The surface this binder covers is a largely hydrophobic stretch of helices, edged by loops and short strands that carry several positive charges. It belongs to the Arf-GAP domain of human ARF GTPase-activating protein GIT1, and the binder is a 121-residue nanobody.

Target sequence: MSRKGPRAEVCADCSAPDPGWASISRGVLVCDECCSVHRSLGRHISIVKHLRHSAWPPTLLQMVHTLASNGANSIWEHSLLDPAQVQSGRRKANPQDKVHPIKSEFIRAKYQMLAFVHKLPCRD

Starting nanobody: EVQLVESGGRLVRTGGSLRLSCAASGRIFSDGIMGWFRQAPGKEREVVAAIFWSSDFGWHADFVKGRFTISRDNAKNTVYLQMNSLKPEDTAVYYCAALNVLSEDDVEDYWGQGTQVTVSS

This is the structural model for those sequences.
């Protein structure tokens, strides 16, 4: 990591600047709008905590920031770089998209359906 | 109350392998992260690897990618760190950590006492 001119952190789900929330269970940072969708998914899928207005255990905040800045999001978005996914009309949300249905459908696909993770051969 | 006990650290030669274990005694809820940190003398503690309990996906820091692998055994409530192709730069005390998330505002972290890994040239 370069110490000079650090890149601004962005929302893992829509790329909005200065995300205020972390999904602890997914190791990503998210903006207010995407956080609202994470809350609707249920705690078994995503647990969110405010980066600045919540109390954090010592070093846990460091762990979450390190996971987010070192690419833990790529676990959840593995296949989004696949041209076949782009051709199917599945794409990452943008900051200006409406929360419903655009961000919410993307976030559900990403974390609830696990649509973009690396798939293992089907055994069921 | 959760206790984490690391084991497996020892002296090995460059190029060698070790497997670290972190056994949890107590209840770890399934909604969090477990991970390995390390701290060399005079340096800051750094994250080595983490595993997302709910999804069973592992993450590894770039400086150990391809050499270390985190895994877990839910039946034994244990997390492992397989360390291959060890380098003198990997010499450190390795700590296991676990995060129990009880609610948005009730997050507990637990740390082991550490296990020493020494890699000789």
């Amino acid at each position: 990591m370069s110490r000079k001119g650090p890149r601004a952190e962005v929302c893992a789900d829509c790329s909005a600047p200065d995300p205020g929330w972390a999904s602890i269970s997914r190791g990503v940072l998210v903006c207010d709008e995407c956080c609202s969708v994470h809350r609707s998914l249920g705690r078994h899928i995503s647990i969110v905590k405010h980066l600045r207005h919540s109390a954090w255990p010592p070093t846990l905040l460091q762990m979450v920031h390190t996971l987010a800045s070192n690419g833990a999001n790529s676990i959840w978005e593995h296949s989004l770089l696949d041209p076949a996914q782009v051709q199917s009309g599945r794409r990452k949300a943008n900051p200006q998209d409406k929360v419903h249905p655009i961000k919410s459908e993307f976030i559900r696909a990403k974390y609830q359906m696990l649509a973009f993770v690396h798939k293992l051969p089907c055994r069921d | 109350e959760v206790q984490l006990v690391e084991s497996g650290g020892r002296l090995v030669r460059t190029g060698g392998s070790l497997r670290l274990s972190c056994a949890a005694s107590g209840r770890i809820f399934s909604d969090g992260i477990m991970g390995w940190f390390r701290q060399a003398p005079g340096k800051e503690r750094e994250v080595v690897a983490a595993i997302f309990w709910s999804s069973d996906f592992g993450w590894h820091a770039d400086f150990v990618k391809g050499r270390f692998t985190i895994s877990r055994d839910n039946a034994k409530n244990t997390v492992y760190l397989q360390m291959n192709s060890l380098k003198p730069e990997d010499t450190a005390v390795y700590y296991c950590a676990a995060l129990n998330v009880l609610s948005e505002d009730d997050v507990e972290d637990y740390w082991g006492q550490g296990t020493q890994v020494t890699v000789s040239s």

Residues are numbered sequentially along each chain, not by an antibody scheme. All three nanobody binding loops (CDR1 to CDR3) touch GIT1, as does part of the framework. Each variant mutates the best nanobody so far, called the template, and is compared with it. Nothing here is measured in a lab: structures and outcomes alike are computed predictions.

Q: Does valine in place of Ala50, in CDR2, leave binding intact?

A: Yes, and it is predicted to improve it. Alanine touches the target's Leu67, while valine also reaches Met63, one helical turn away. Its two extra methyl groups probably fill this greasy space better. Val50 joins the template.

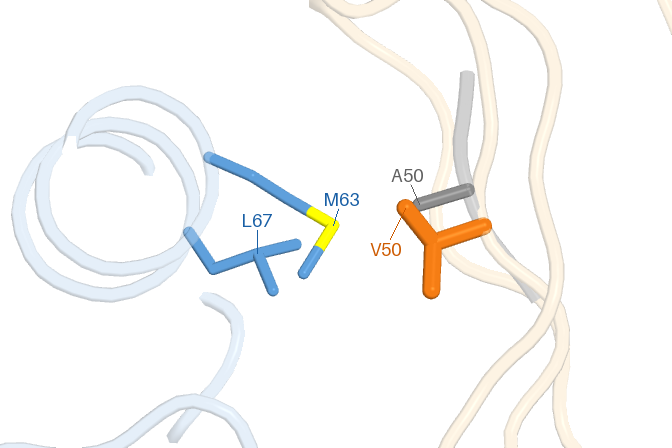
Valine (orange) in place of Ala50 (gray), with the target's Met63 and Leu67 in blue. Only one of the repeated predictions is pictured each time, with dashes for its possible hydrogen bonds; the description keeps to bonds found in a majority of the models.

Q: What do histidines in place of Phe52 and Trp59, both in CDR2, do to affinity?

A: They reduce predicted affinity. His52 gains a hydrogen bond to the backbone of GIT1's Ser25 but loses its Leu67. His59 keeps the bond to the target's Asn70 backbone but loses Thr66, and the pose shifts. Smaller, more polar rings may cover these helices poorly, though the two effects cannot be separated.

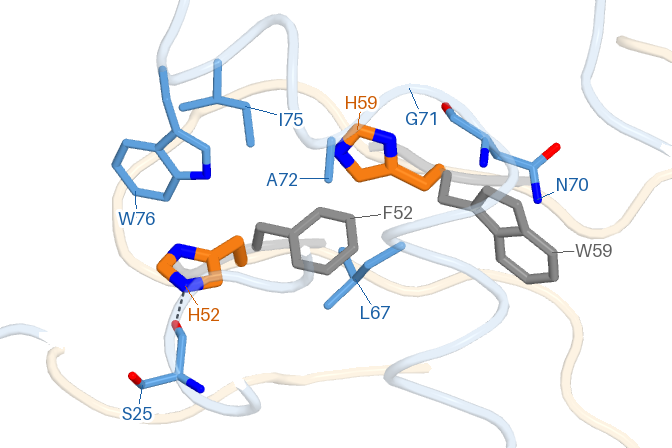
Histidines in place of Phe52 and Trp59 near target Ser25, Leu67, Asn70 and Trp76, with the old binder overlaid on the new pose.

Q: Does binding suffer with asparagine in place of Asp31 in CDR1, alanine in place of Val50 and leucine in place of Phe52?

A: No, predicted binding is essentially unchanged. Asn31 hydrogen-bonds to GIT1's Ser25 and the backbone of its Arg43 and His44. In the shifted pose, Ala50 reaches both of valine's partners, while Leu52 trades the target's Ser25 and Leu67 for Gly27. Gains and losses may cancel, and the template stands.

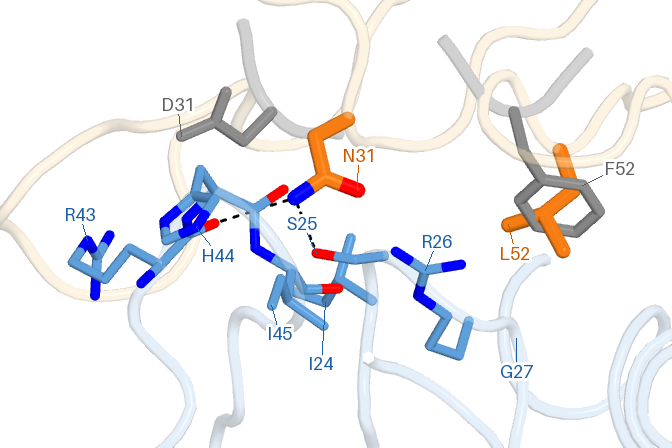
Leucine in place of Phe52 and asparagine in place of Asp31, near target Ser25, Arg26, Gly27, Arg43 and His44.

Q: Is complex formation favored or disfavored by aspartate in place of Glu104, in CDR3?

A: Neither, in the prediction. The shorter acid forms a salt bridge with the target's Arg43 instead of Arg39, plausibly an even exchange. The template keeps Glu104.

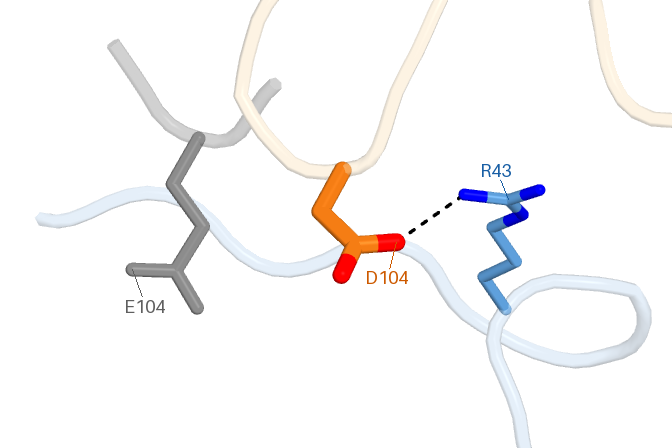
Aspartate in place of Glu104 near target Arg43, with the old binder overlaid on the new pose.

Q: True or false: isoleucine in place of Val50, with phenylalanine in place of Gly58 in CDR2, changes binding very little.

A: False; modelled binding deteriorates. Ile50 meets the same target residues as valine, and Phe58, like glycine, only grazes GIT1's Ile75. The added bulk finds no new partners at either site, and the binder's Phe52 loses the target's Arg26. Neither mutation is kept.

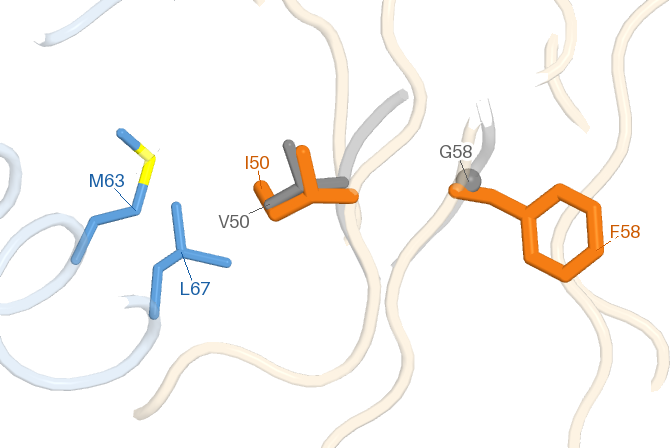
Isoleucine in place of Val50 and phenylalanine in place of Gly58, with target Met63 and Leu67.

Q: Does asparagine in place of Asp31, on its own, leave binding intact?

A: Yes, predicted binding is essentially untouched. Asn31 adds a hydrogen bond to the backbone of GIT1's His44, but the binder's Val50 slips off the target's Met63 and Leu67, perhaps offsetting it. The template stays as it is.

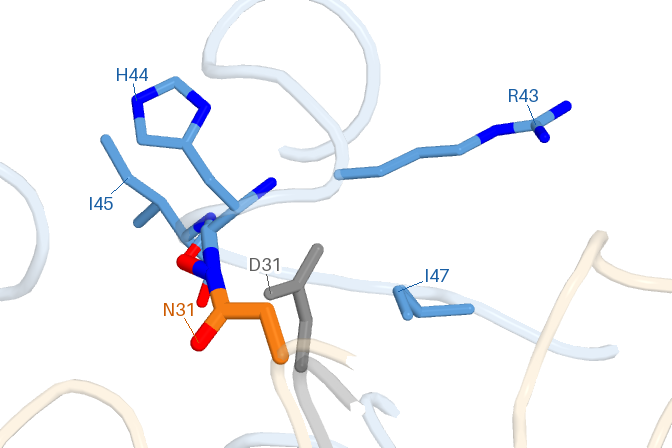
Asparagine in place of Asp31, near target Arg43, His44, Ile45 and Ile47.

Q: What happens to affinity with leucine in place of Phe52 and, in CDR3, isoleucine in place of Val107?

A: Predicted affinity rises slightly. Leu52 gives up GIT1's Ser25 and Trp76, adds Gly27 and keeps Arg26 and Leu67. Where Val107 touches the target's Leu60, Ile107 lies against its Lys49, Trp56 and Pro57. The pose shifts, bringing the binder's Ile33 onto target Val64 and Leu67. Hydrophobic fit may be a little better overall, and both mutations enter the template.

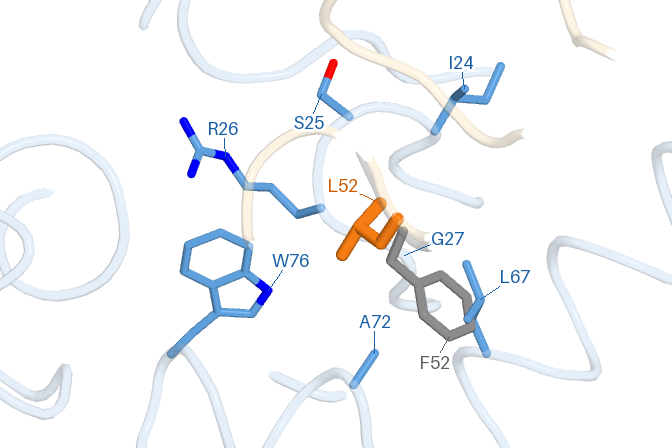
Leucine in place of Phe52 near target Arg26, Gly27 and Leu67, with the old binder overlaid on the new pose.

Q: Does alanine in place of Val50, with serine in place of Leu102 in CDR3, hurt binding?

A: Yes, it is predicted to. Ala50 retains valine's partners, and Ser102 gains a backbone hydrogen bond to GIT1's Arg43, which leucine hardly reaches. The cost may lie elsewhere: Leu52 parts from the target's Leu67, and Trp59 loses its hydrogen bond to the target's Asn70. The variant is dropped.

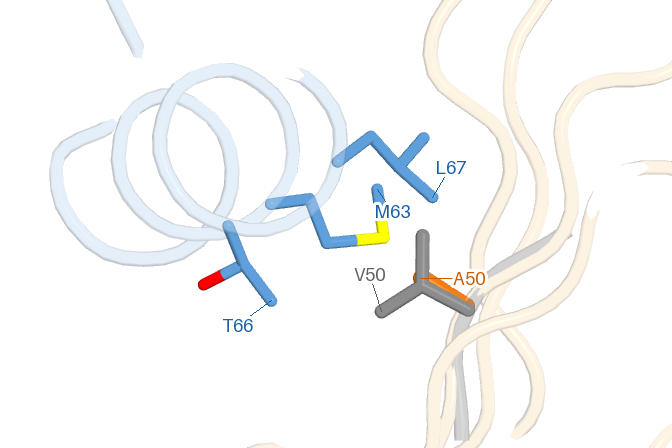
Alanine in place of Val50, beside target Met63, Thr66 and Leu67.

Q: Do alanines in place of Val50 and of CDR3's Asp109 favor or disfavor complex formation?

A: They strongly disfavor it in the prediction. Ala50 holds the target's Met63 but not Leu67, and Ala109 makes no lasting contact where aspartate rests on GIT1's Pro57 and Leu60. Thinner packing at two sites together may explain the drop, but neither mutation can be blamed alone. The template is unchanged.

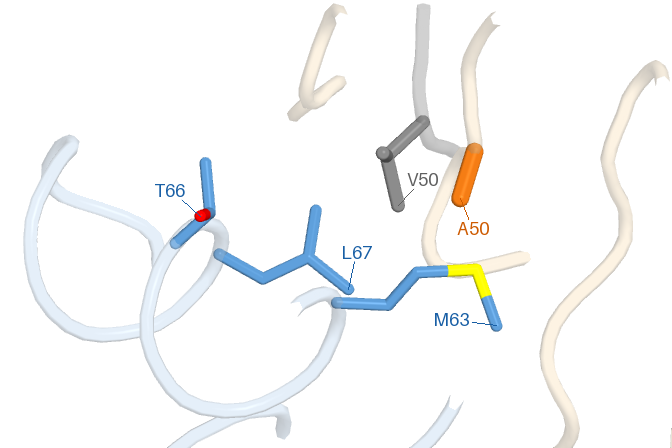
Alanine in place of Val50, with target Met63, Thr66 and Leu67.

Q: True or false: binding changes very little with isoleucine in place of Ser55 in CDR2, glutamine in place of Glu104 and tryptophan in place of Ile107.

A: False; computed binding deteriorates sharply. Ile55 adds a contact with GIT1's Ala72. Gln104 loses the salt bridge to the target's Arg39 and hydrogen-bonds to the target's Ser54. Trp107 keeps only GIT1's Pro57, losing Lys49 and Trp56, so the large ring may fit badly, though it is not tested alone. None is carried forward.

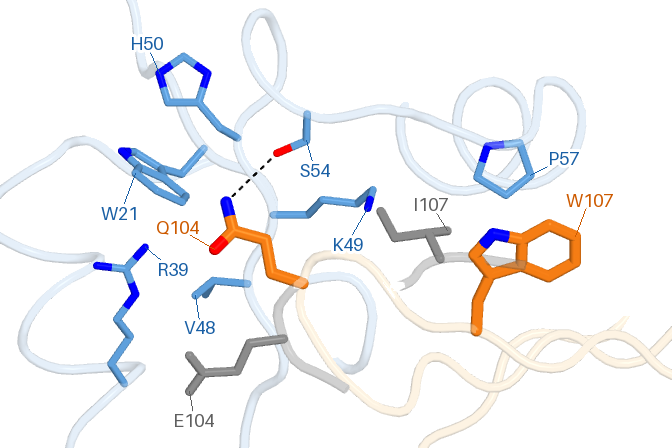
Glutamine in place of Glu104 and tryptophan in place of Ile107, near target Arg39, Lys49, Ser54 and Pro57.

Q: Is binding left intact by leucine in place of Val50, phenylalanine in place of CDR2's Ser54 and asparagine in place of CDR3's Asp105?

A: No, predicted binding is impaired. Leu50 adds the target's Thr66, and Asn105 makes a backbone hydrogen bond to its Lys49. Phe54, however, loses serine's hydrogen bond to the backbone of GIT1's Ser25 and merely brushes that residue. That poor trade may contribute, and the template stands.

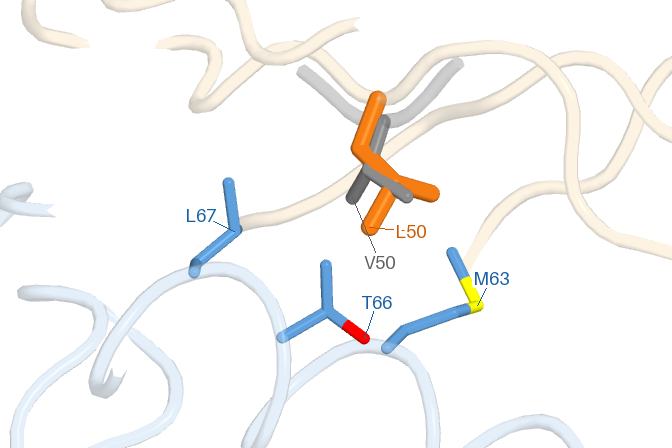
Leucine in place of Val50, beside target Met63, Thr66 and Leu67.

Q: A basic question, but what does serine in place of Glu104 do to affinity?

A: It leaves predicted affinity alone. The salt bridge to GIT1's Arg39 disappears, while the backbone hydrogen bond to its Lys49 survives. Either the bridge matters little, or a new one between the binder's Asp56 and the target's Arg123 compensates. Glu104 stays.

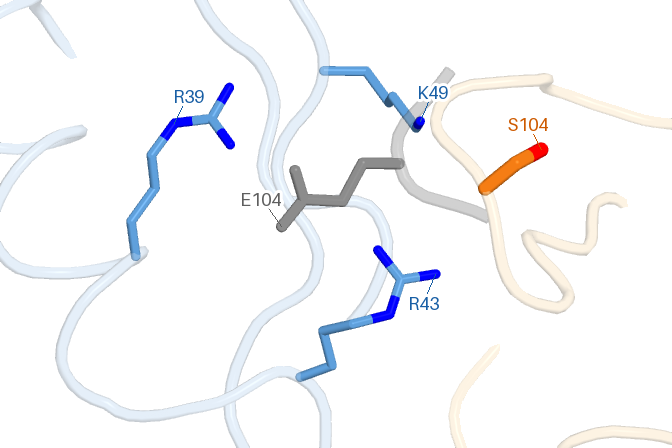
Serine in place of Glu104, near target Arg39, Arg43 and Lys49.

Q: Does it hurt binding to put asparagine in place of Asp31, serine in place of Leu102 and alanine in place of Asp109?

A: No, it is predicted to help. Asn31 settles against GIT1's Ser25 and hydrogen-bonds to its His44 backbone, and Ser102's backbone bonds to the target's Arg43. Both replace glancing contacts. Ala109 this time keeps target Pro57 and Leu60, while the binder's Leu99 gains target Trp56 and Pro57. Each mutation has already appeared in a neutral or losing variant, so the benefit seems to depend on context. All three join the template.

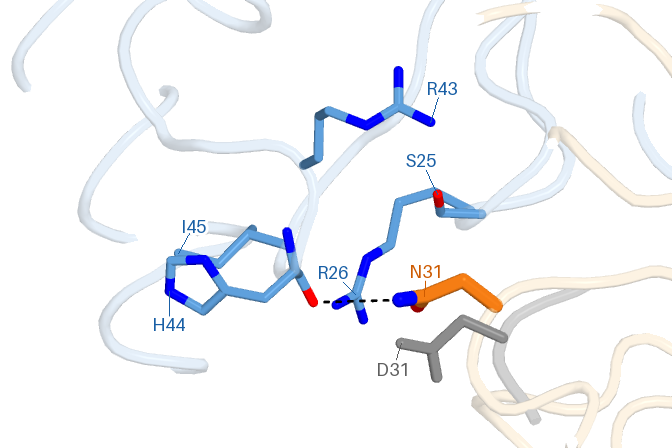
Asparagine in place of Asp31, near target Ser25, Arg43 and His44.

Q: Is complex formation favored or disfavored by phenylalanine in place of Val101, in CDR3?

A: Disfavored, as modelled. Valine touches GIT1's Ile47 and Lys49, but the ring keeps only Ile47. The binder's Asp105 also loses its salt bridges to the target's Arg43 and Lys49, suggesting that the bulk disturbs the loop. Val101 stays.

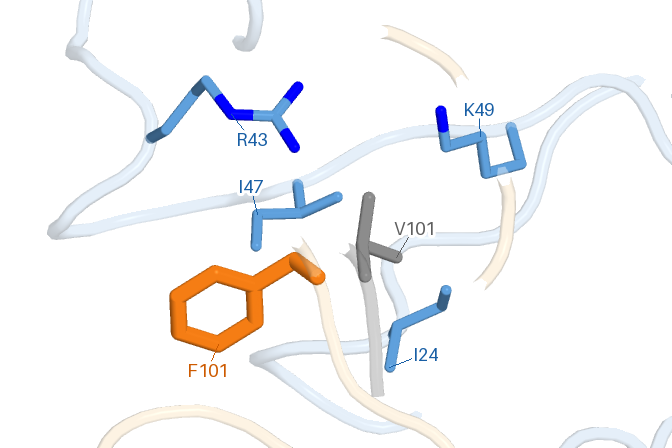
Phenylalanine in place of Val101, near target Ile24, Arg43, Ile47 and Lys49.

The best design carries the new residues Asn31, Val50, Leu52, Ser102, Ile107 and Ala109. It is predicted to bind far better than the starting nanobody, and its interface is modelled with confidence.

Final nanobody: EVQLVESGGRLVRTGGSLRLSCAASGRIFSNGIMGWFRQAPGKEREVVAVILWSSDFGWHADFVKGRFTISRDNAKNTVYLQMNSLKPEDTAVYYCAALNVSSEDDIEAYWGQGTQVTVSS

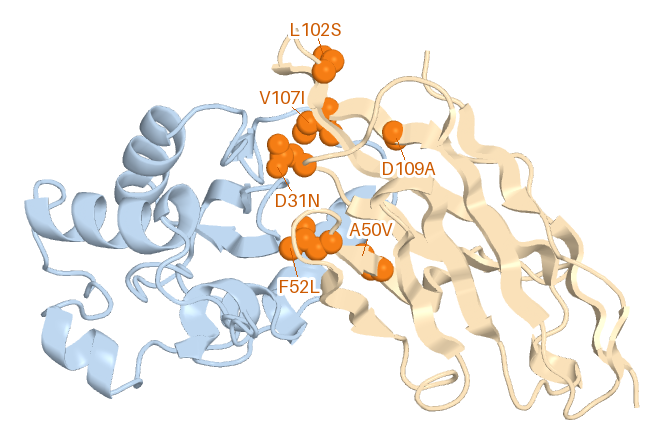
The whole final complex, with GIT1 in pale blue, the nanobody in pale orange and side chains that differ from the start as orange spheres.

Against this target, the predictions favor a broad hydrophobic face with polar edges. The binder's Ile33, Phe37, Val50 and Leu52 cover the helix bearing GIT1's Met63 and Leu67, flanked by the aromatic Phe57 and Trp59. Valine at position 50 is the only gain traced to a single mutation. In CDR3, the aliphatic Leu99, Val101, Ile107 and Ala109 cover the target's Ile47, Lys49, Trp56, Pro57 and Leu60.

At the edges, the favored design uses the small polar Asn31 and Ser54 to hydrogen-bond to GIT1's backbone, and the acidic Asp105 to pair with the target's Arg43 and Lys49. The charge at binder position 104 appears dispensable.

The predictions argue against phenylalanine at binder position 101. Less certainly, because these mutations come in groups, they also disfavor large rings at 54, 58 and 107, side chains bigger than valine at 50, and paired histidines at 52 and 59.